Student: The site on this target, a bacterial coenzyme Q-binding protein COQ10 START domain-containing protein, looks awkward. It offers prolines and small residues, with acidic side chains and exposed backbone close by. How can one nanobody satisfy greasy, charged and polar features at once? Here are the two chains, each numbered sequentially from its first residue.
Target sequence: MARTHRLHTTTWLPLPRDEVFPFFADAENLAAITPPELAFEIVTPTPIDMRPGALIEYRLGLFGVRFGWRTEITAWEPPYRFVDQQIEGPYRRWHHTHTFVEAAGPDGEPGTQMDDVVRWELPLWPLGEVAYPAVRAQLARIFGYRQRRIRELLIG
Starting nanobody: EVQLVESGGGLVQPGGSLRLSCAASGGTGPIRFMGWFRQAPGKEREFVAAIRWKDGLTAYADSVKGRFTISADNSKNTAYLQMNSLKPEDTAVYYCAKKYDGSPLDWGQGTLVTVSS

Backbone model:
Amino acid sequence: MARTHRLHTTTWLPLPRDEVFPFFADAENLAAITPPELAFEIVTPTPIDMRPGALIEYRLGLFGVRFGWRTEITAWEPPYRFVDQQIEGPYRRWHHTHTFVEAAGPDGEPGTQMDDVVRWELPLWPLGEVAYPAVRAQLARIFGYRQRRIRELLIG
Amino acid sequence: EVQLVESGGGLVQPGGSLRLSCAASGGTGPIRFMGWFRQAPGKEREFVAAIRWKDGLTAYADSVKGRFTISADNSKNTAYLQMNSLKPEDTAVYYCAKKYDGSPLDWGQGTLVTVSS
Repeated sequence: MARTHRLHTTTWLPLPRDEVFPFFADAENLAAITPPELAFEIVTPTPIDMRPGALIEYRLGLFGVRFGWRTEITAWEPPYRFVDQQIEGPYRRWHHTHTFVEAAGPDGEPGTQMDDVVRWELPLWPLGEVAYPAVRAQLARIFGYRQRRIRELLIG
Repeated sequence: EVQLVESGGGLVQPGGSLRLSCAASGGTGPIRFMGWFRQAPGKEREFVAAIRWKDGLTAYADSVKGRFTISADNSKNTAYLQMNSLKPEDTAVYYCAKKYDGSPLDWGQGTLVTVSS
């Protein structure tokens, strides 16, 4: 029985939700928030019509290996949330929930809180769990880069 | 010198209403946002509501959503907090806060709100 791992990141931006959500509705922005050494490339022709059932194919490199990833949008509820999950890719399971809530920042300024919650499972249980520390570290780095880039692109 | 003059606190029964006002004077540059925080005895100060001066974007603590409404009169540099359906747990000293770009928050002296039968 595979172990489900969880990653949760929270980002606050001093912007209305109506300005934040559309950034993520444009799939071309995925490349801008992905570390450049992953050489992220969207294969699916853009623009992509984002809706439940939408399929996005892309390629990236990890640990010197190029591979494909196919994801499905399984929920699309603007401006509140959306969900994507892996259909084909390196994980046994990858389920990513994005939520957007209007909320005060640390000093009370009105803005938007974004939450990314990822539930993921390694393949080849239980032997695949040997890679868990390396994969967890890489995911933390990818999502840390993502948070910084979102701030840079949306705030400056 | 930044000054925040708060008014409108008092004693009210559960289910009642109060309206707080905070008039800002002094300071330099445009106001970024104004808001309200509160501190009950023995508790840490907590965020209540804020309004961004430029465009009127608001934020509320979950505990007051749907019951409290923050508003602003930009011509008077005044923020208002309309508090409806008050509960005993809303009892606290309410502090007005204001921020100019690049500055720390400025605080008022606080006004006591007591919700008790």

Tutor: By placing different chemistry at different positions. In the starting model, binder R32 and F33 in CDR1 meet target residues D107 to P110, with R32 forming a salt bridge to E109. In CDR2, A50, R52, L57 and A59 gather around target P110. In CDR3, K99 pairs with target D107, and L105 lies against it. Framework residue F47 covers target A104 and G108. All of this is computed, not measured: a structure prediction model supplies the complexes, and each mutation's effect comes from comparing how it rates their interfaces. Whether any of these designs really binds is unknown.

Student: Start with CDR2, then. What does R52Y + A59I do, swapping a charged side chain for an aromatic one and a tiny one for a branched one?

Tutor: The pair is predicted to be strongly damaging, so the starting design remains the baseline. R52 hydrogen-bonds through its side chain to the backbone of target P14 and rests on P110; A59 sits against A103, A104 and P110. With both changed, the model finds no dependable placement, so no new contacts can be read. Added bulk at 59 may be part of the problem, but the pair can't be separated.

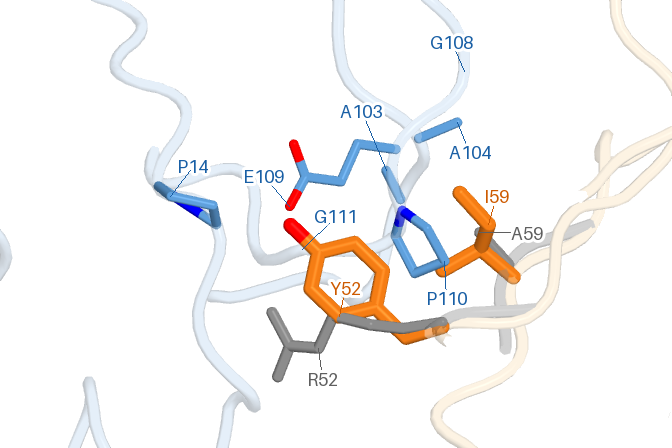
R52Y + A59I near target P14, A103, A104 and G108 to G111, with the old side chains gray, the new ones orange and the target blue; the variant is laid onto the earlier pose. Here and below, any dashes link polar atoms that lie close in one sampled model; the discussion ignores those that don't recur across predictions.

Student: Now CDR3: K99R + Y100D. One keeps a positive charge, the other introduces a negative one.

Tutor: This step is predicted to be tolerated, with essentially no change, and the baseline stays put. R99 keeps the salt bridge that K99 makes with target D107, probably because the charge is conserved. Position 100 has no steady target contact before or after.

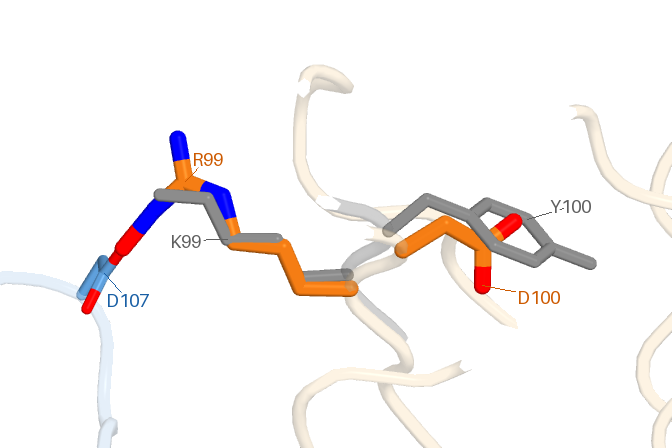
K99R + Y100D beside target D107.

Student: F33Y + A59E, then? The first adds only a hydroxyl to the CDR1 aromatic; the second puts an acid in CDR2.

Tutor: Together they are predicted to be strongly damaging, and the baseline is kept. F33 covers target D107, G108, E109 and P110, while A59 nestles by A103, A104 and P110. Neither new side chain gets a trustworthy position. A larger, negatively charged residue at 59 plausibly suits that small, partly acidic neighborhood badly, though F33Y could contribute too.

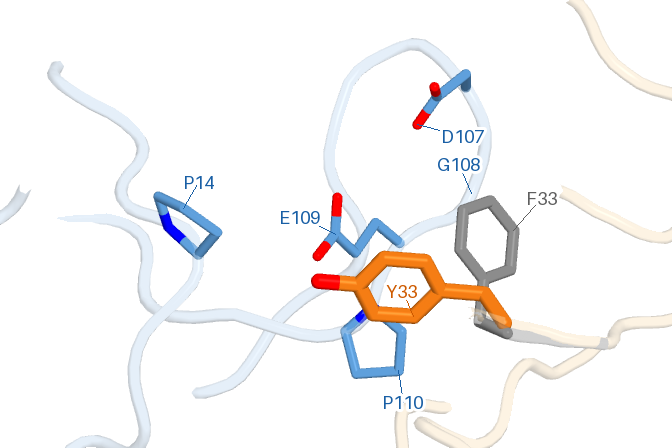
F33Y near target P14 and D107 to P110, with the variant laid onto the earlier pose.

Student: What about R52Q + L105Y? Glutamine is still polar, and tyrosine is larger than leucine.

Tutor: That is predicted to be strongly damaging as well, so we go on from the same baseline. At stake are R52's hydrogen bond to the P14 backbone, its contact with P110, and L105's contact with D107. The model gives no reliable arrangement to replace them. Glutamine lacks arginine's charge and reach, which may matter, but L105Y is a confounder.

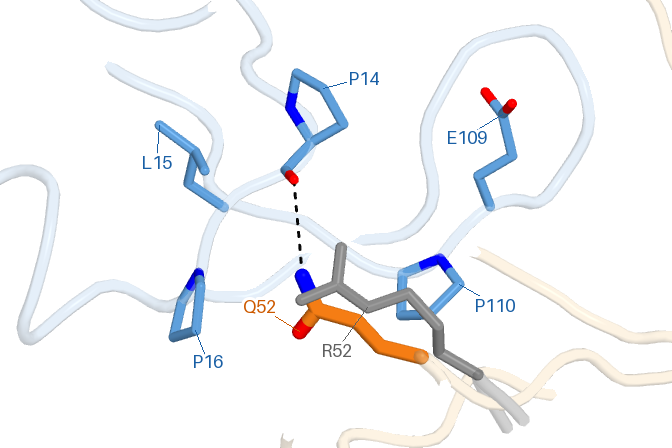
R52Q near target P14, L15, P16, E109 and P110.

Student: Next, A59M + K99Y: a long, flexible side chain in CDR2, and an aromatic in place of the CDR3 lysine.

Tutor: The combination is predicted to be damaging, plainly though less severely, and the baseline holds. Here the binding pose is readable, and it shifts. M59 reaches P16, E102, P110 and G111, while Y99 swaps the salt bridge with D107 for contact with E109. Binder R32 loses its packing against E109, and F33 lets go of D107 and G108. A likely reason is that the larger side chain at 59 displaces the binder, so new contacts come at the cost of old ones.

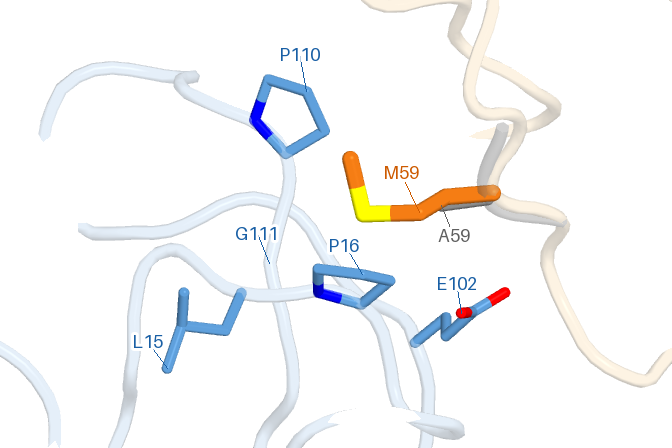
A59M near target L15, P16, E102, P110 and G111, with the old binder laid onto the new pose.

Student: And F33L + R52Q, which removes an aromatic ring and a positive charge?

Tutor: Predicted strongly damaging; nothing is carried forward. F33 spans D107 to P110, and R52 holds P14 and P110. Once both change, the interface has no confident model. Losing the ring's breadth and arginine's charge together is a reasonable suspicion, not a proven cause.

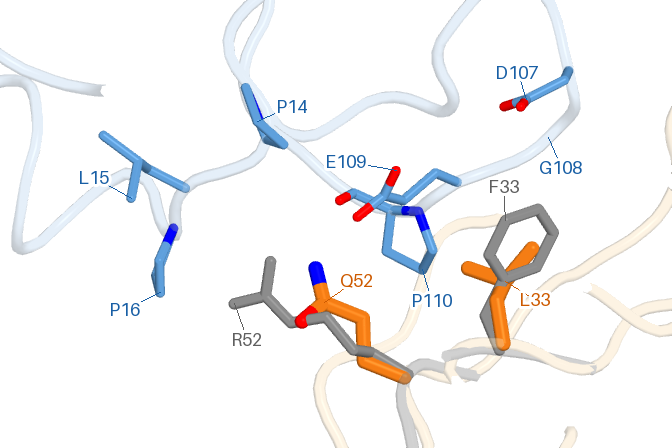
F33L + R52Q near target P14 to P16 and D107 to P110, with the variant laid onto the earlier pose.

Student: Then R32V + F33L, both in CDR1?

Tutor: It is also predicted to be strongly damaging, leaving the baseline unchanged. R32 makes a salt bridge with target E109, which valine cannot do because it has no charge. F33's broad contact with D107 to P110 is altered in the same step, and the model offers no firm pose for either replacement.

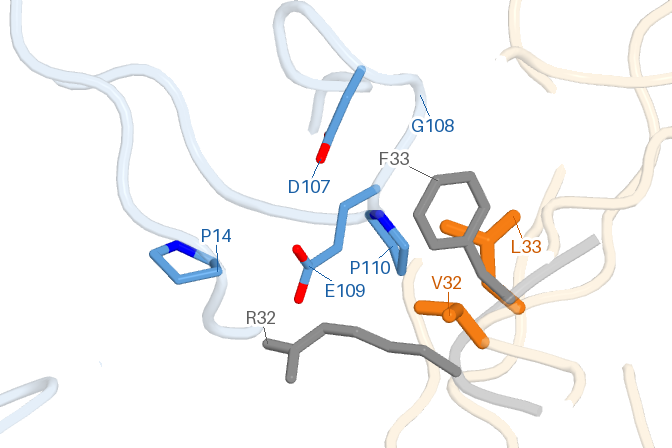
R32V + F33L near target P14 and D107 to P110.

Student: How does R52Y + L57I fare? Leucine to isoleucine looks gentle.

Tutor: Even so, the pair is predicted to be strongly damaging, and the baseline survives. L57 touches target P16 and P110; R52 binds the P14 backbone and touches P110. Neither replacement is placed with confidence. R52Y has now appeared in two failing pairs, which makes it a suspect, but L57I isn't cleared.

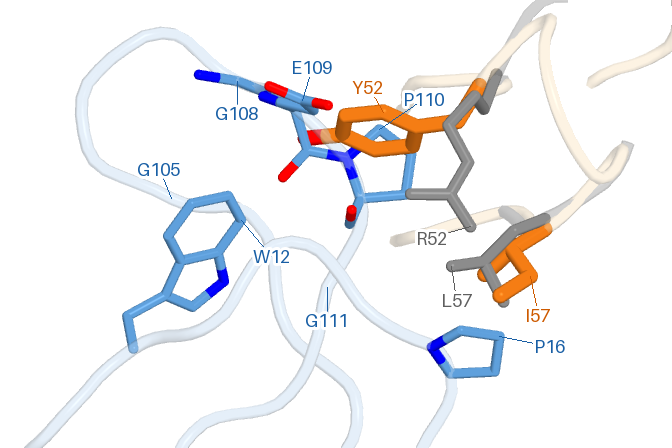
R52Y + L57I near target W12, P16, G105 and G108 to G111, with the variant laid onto the earlier pose.

Student: R52V + L105K moves a positive charge from CDR2 to CDR3. Could K105 like D107?

Tutor: Opposite charges make that a fair guess, yet the step is predicted to be strongly damaging, and the baseline doesn't move. No K105 contact with D107 can be claimed, since the pose is unreliable. Valine cannot replace R52's polar contact with the P14 backbone, which may be one reason.

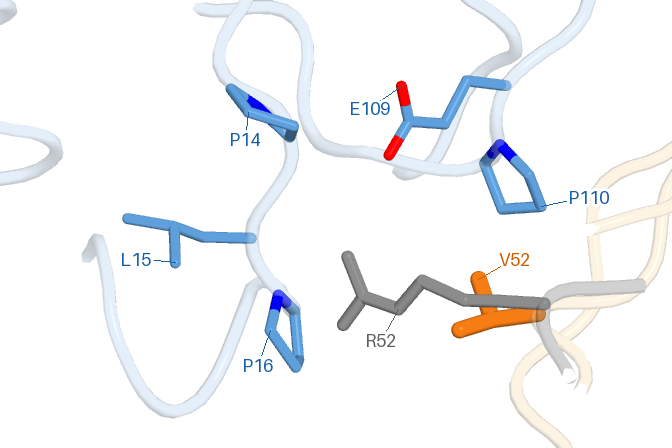
R52V near target P14 to P16, E109 and P110, with the variant laid onto the earlier pose.

Student: Now F33N + K99Y. It puts a small polar residue in CDR1 and an aromatic in CDR3.

Tutor: This one is predicted to be advantageous, and it becomes the new baseline. N33 hydrogen-bonds through its side chain to the D107 backbone and still touches G108 and E109. Y99 gives up the salt bridge but lies against D107 and G108. The pose shifts, and R52 takes over the salt bridge with E109 that R32 loses. The polar N33 seems to suit the exposed backbone, though the gain belongs to the pair.

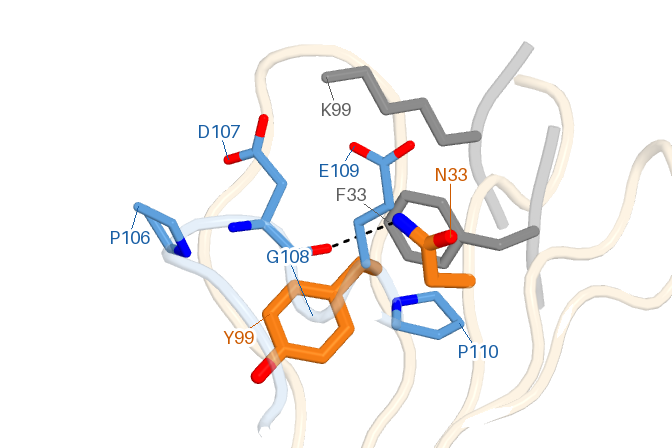
F33N + K99Y near target P106 to P110.

Student: From that baseline, R52K + Y99Q keeps the charge at 52. Is that enough?

Tutor: Not in this pairing: it is predicted to be strongly damaging, and the N33/Y99 design stays. R52 now pairs with E109 and touches P110, while Y99 covers D107 and G108. The variant yields no secure pose. Since lysine is also positive, charge alone evidently doesn't rescue the pair; losing Y99's aromatic ring may contribute.

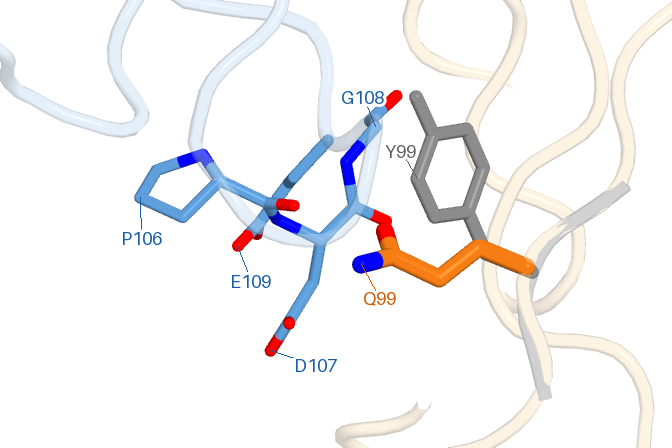
Y99Q near target P106 to E109, with the variant laid onto the earlier pose.

Student: What of L57Y + Y99N, which adds an aromatic in CDR2 and removes one in CDR3?

Tutor: It is predicted to be advantageous, so the baseline moves again. Y57 keeps L57's contacts with P16 and P110, adds G111, and hydrogen-bonds through its side chain to the L15 backbone. N99 trades Y99's packing on G108 for a side-chain hydrogen bond to the D107 backbone. L105 now packs on D107 and G108. Tyrosine's mix of ring and hydroxyl fits a proline-rich loop with open backbone, but the two mutations share the credit.

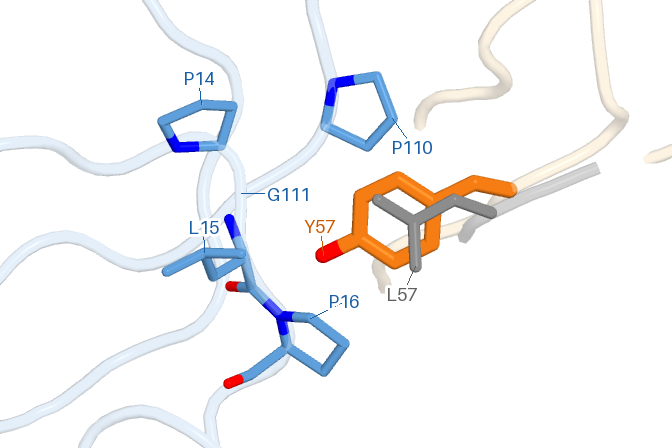
L57Y near target P14 to P16, P110 and G111.

Student: A50V + R52F, then, making CDR2 bulkier and greasier?

Tutor: Predicted strongly damaging, so the Y57/N99 baseline remains. A50 fits against P110, and R52 combines contact there with its E109 salt bridge. Phenylalanine cannot supply that charge, a plausible part of the loss. The model commits to no pose, and A50V may also do harm.

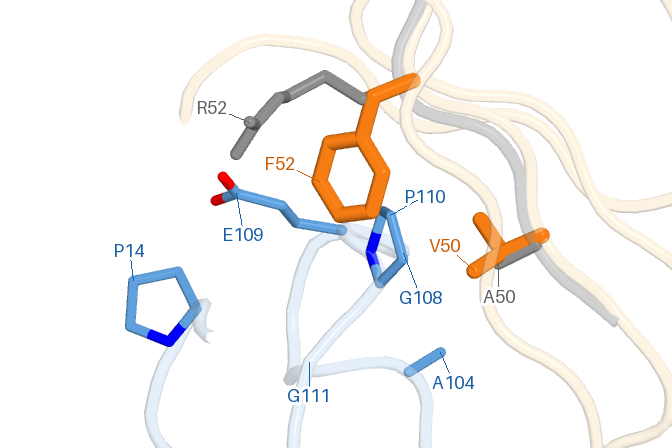
A50V + R52F near target P14, A104 and G108 to G111, with the variant laid onto the earlier pose.

Student: Suppose N33F + Y57S brings back the original phenylalanine and shrinks the tyrosine.

Tutor: That is predicted to be strongly damaging, and the baseline is retained. N33's hydrogen bond to the D107 backbone is at risk, as phenylalanine's side chain cannot form one. Y57 also gives up its large ring, which covers P16, P110 and G111. No confident replacement interface emerges.

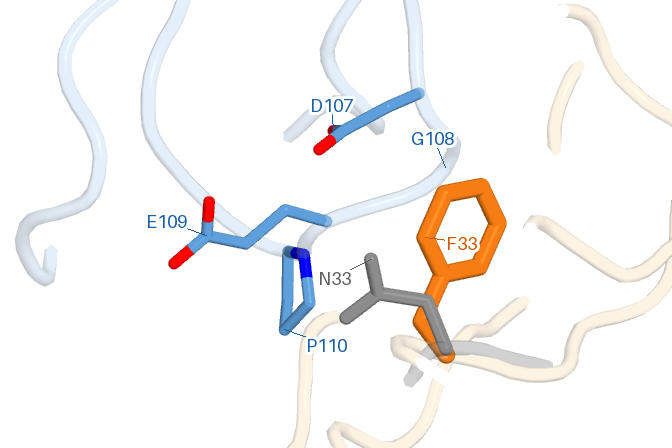
N33F near target D107 to P110, with the variant laid onto the earlier pose.

Student: A59S + L105F: a slightly larger polar residue, and a ring for leucine?

Tutor: The prediction is again strongly damaging, with no change of baseline. A59 now sits by E102 and P110, and L105 by D107 and G108. The variant's pose is too uncertain to read. Size at either position might be to blame, but the contacts don't settle it.

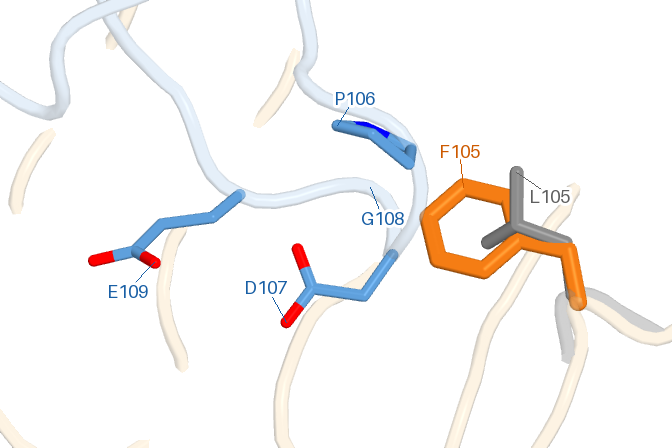
L105F near target P106 to E109, with the variant laid onto the earlier pose.

Student: And N33T + Y57T, with two smaller residues that can still hydrogen-bond?

Tutor: It is predicted to be strongly damaging, and the baseline stands. This time the contacts are readable. T33 still touches G108 and E109 but loses the hydrogen bond to D107. T57 keeps only P16, losing L15, P110 and G111. R52 gains hydrogen bonds to the backbones of P14 and P110, yet these apparently don't compensate. Threonine is probably too small to replace tyrosine's coverage.

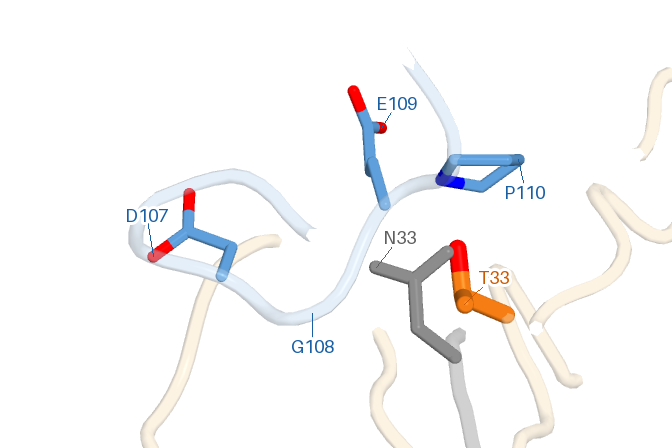
N33T near target D107 to P110.

Student: So which design ends up on top?

Tutor: The one carrying F33N, L57Y and K99N relative to the start. It is predicted to be far better than the starting design, with moderate confidence in its interface.
Best design: EVQLVESGGGLVQPGGSLRLSCAASGGTGPIRNMGWFRQAPGKEREFVAAIRWKDGYTAYADSVKGRFTISADNSKNTAYLQMNSLKPEDTAVYYCAKNYDGSPLDWGQGTLVTVSS

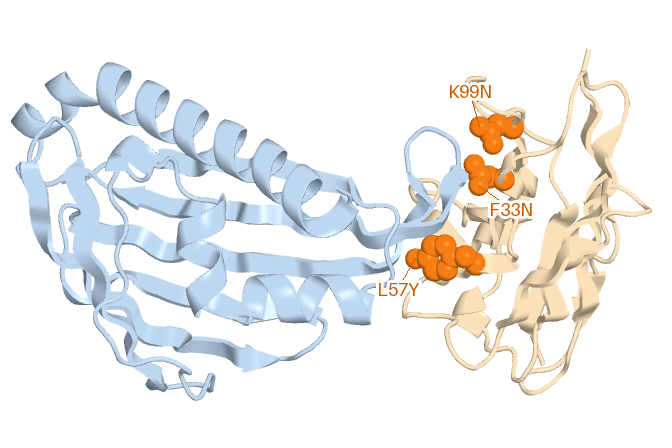
The whole final complex, with the target pale blue, the binder pale orange and the side chains that differ from the start shown as orange spheres.

Student: What does this target want from a binder?

Tutor: The predictions favor polar side chains that reach exposed backbone: asparagine at 33 and 99, both bonding to D107. Position 99 is adaptable, since arginine is tolerated and tyrosine appears in both a better and a worse pair. At 57, they favor tyrosine, whose ring covers P16 and P110 while its side chain also bonds to L15; serine and threonine appear only in damaging pairs.

Keep R52, which pairs with E109 and touches P110. Every replacement tried there, lysine included, falls in a strongly damaging pair, though never alone. Keep A59 small: isoleucine, glutamate, methionine and even serine all come with losses. A50 and L105 also look best left alone, on thinner evidence. Around them, F47 covers E102, A103 and A104, while D62 and K65 form salt bridges with R17 and E102. Above all, avoid trading a fitted contact for mere bulk or grease. Because the mutations came in pairs, these are leanings to test one at a time, not rules.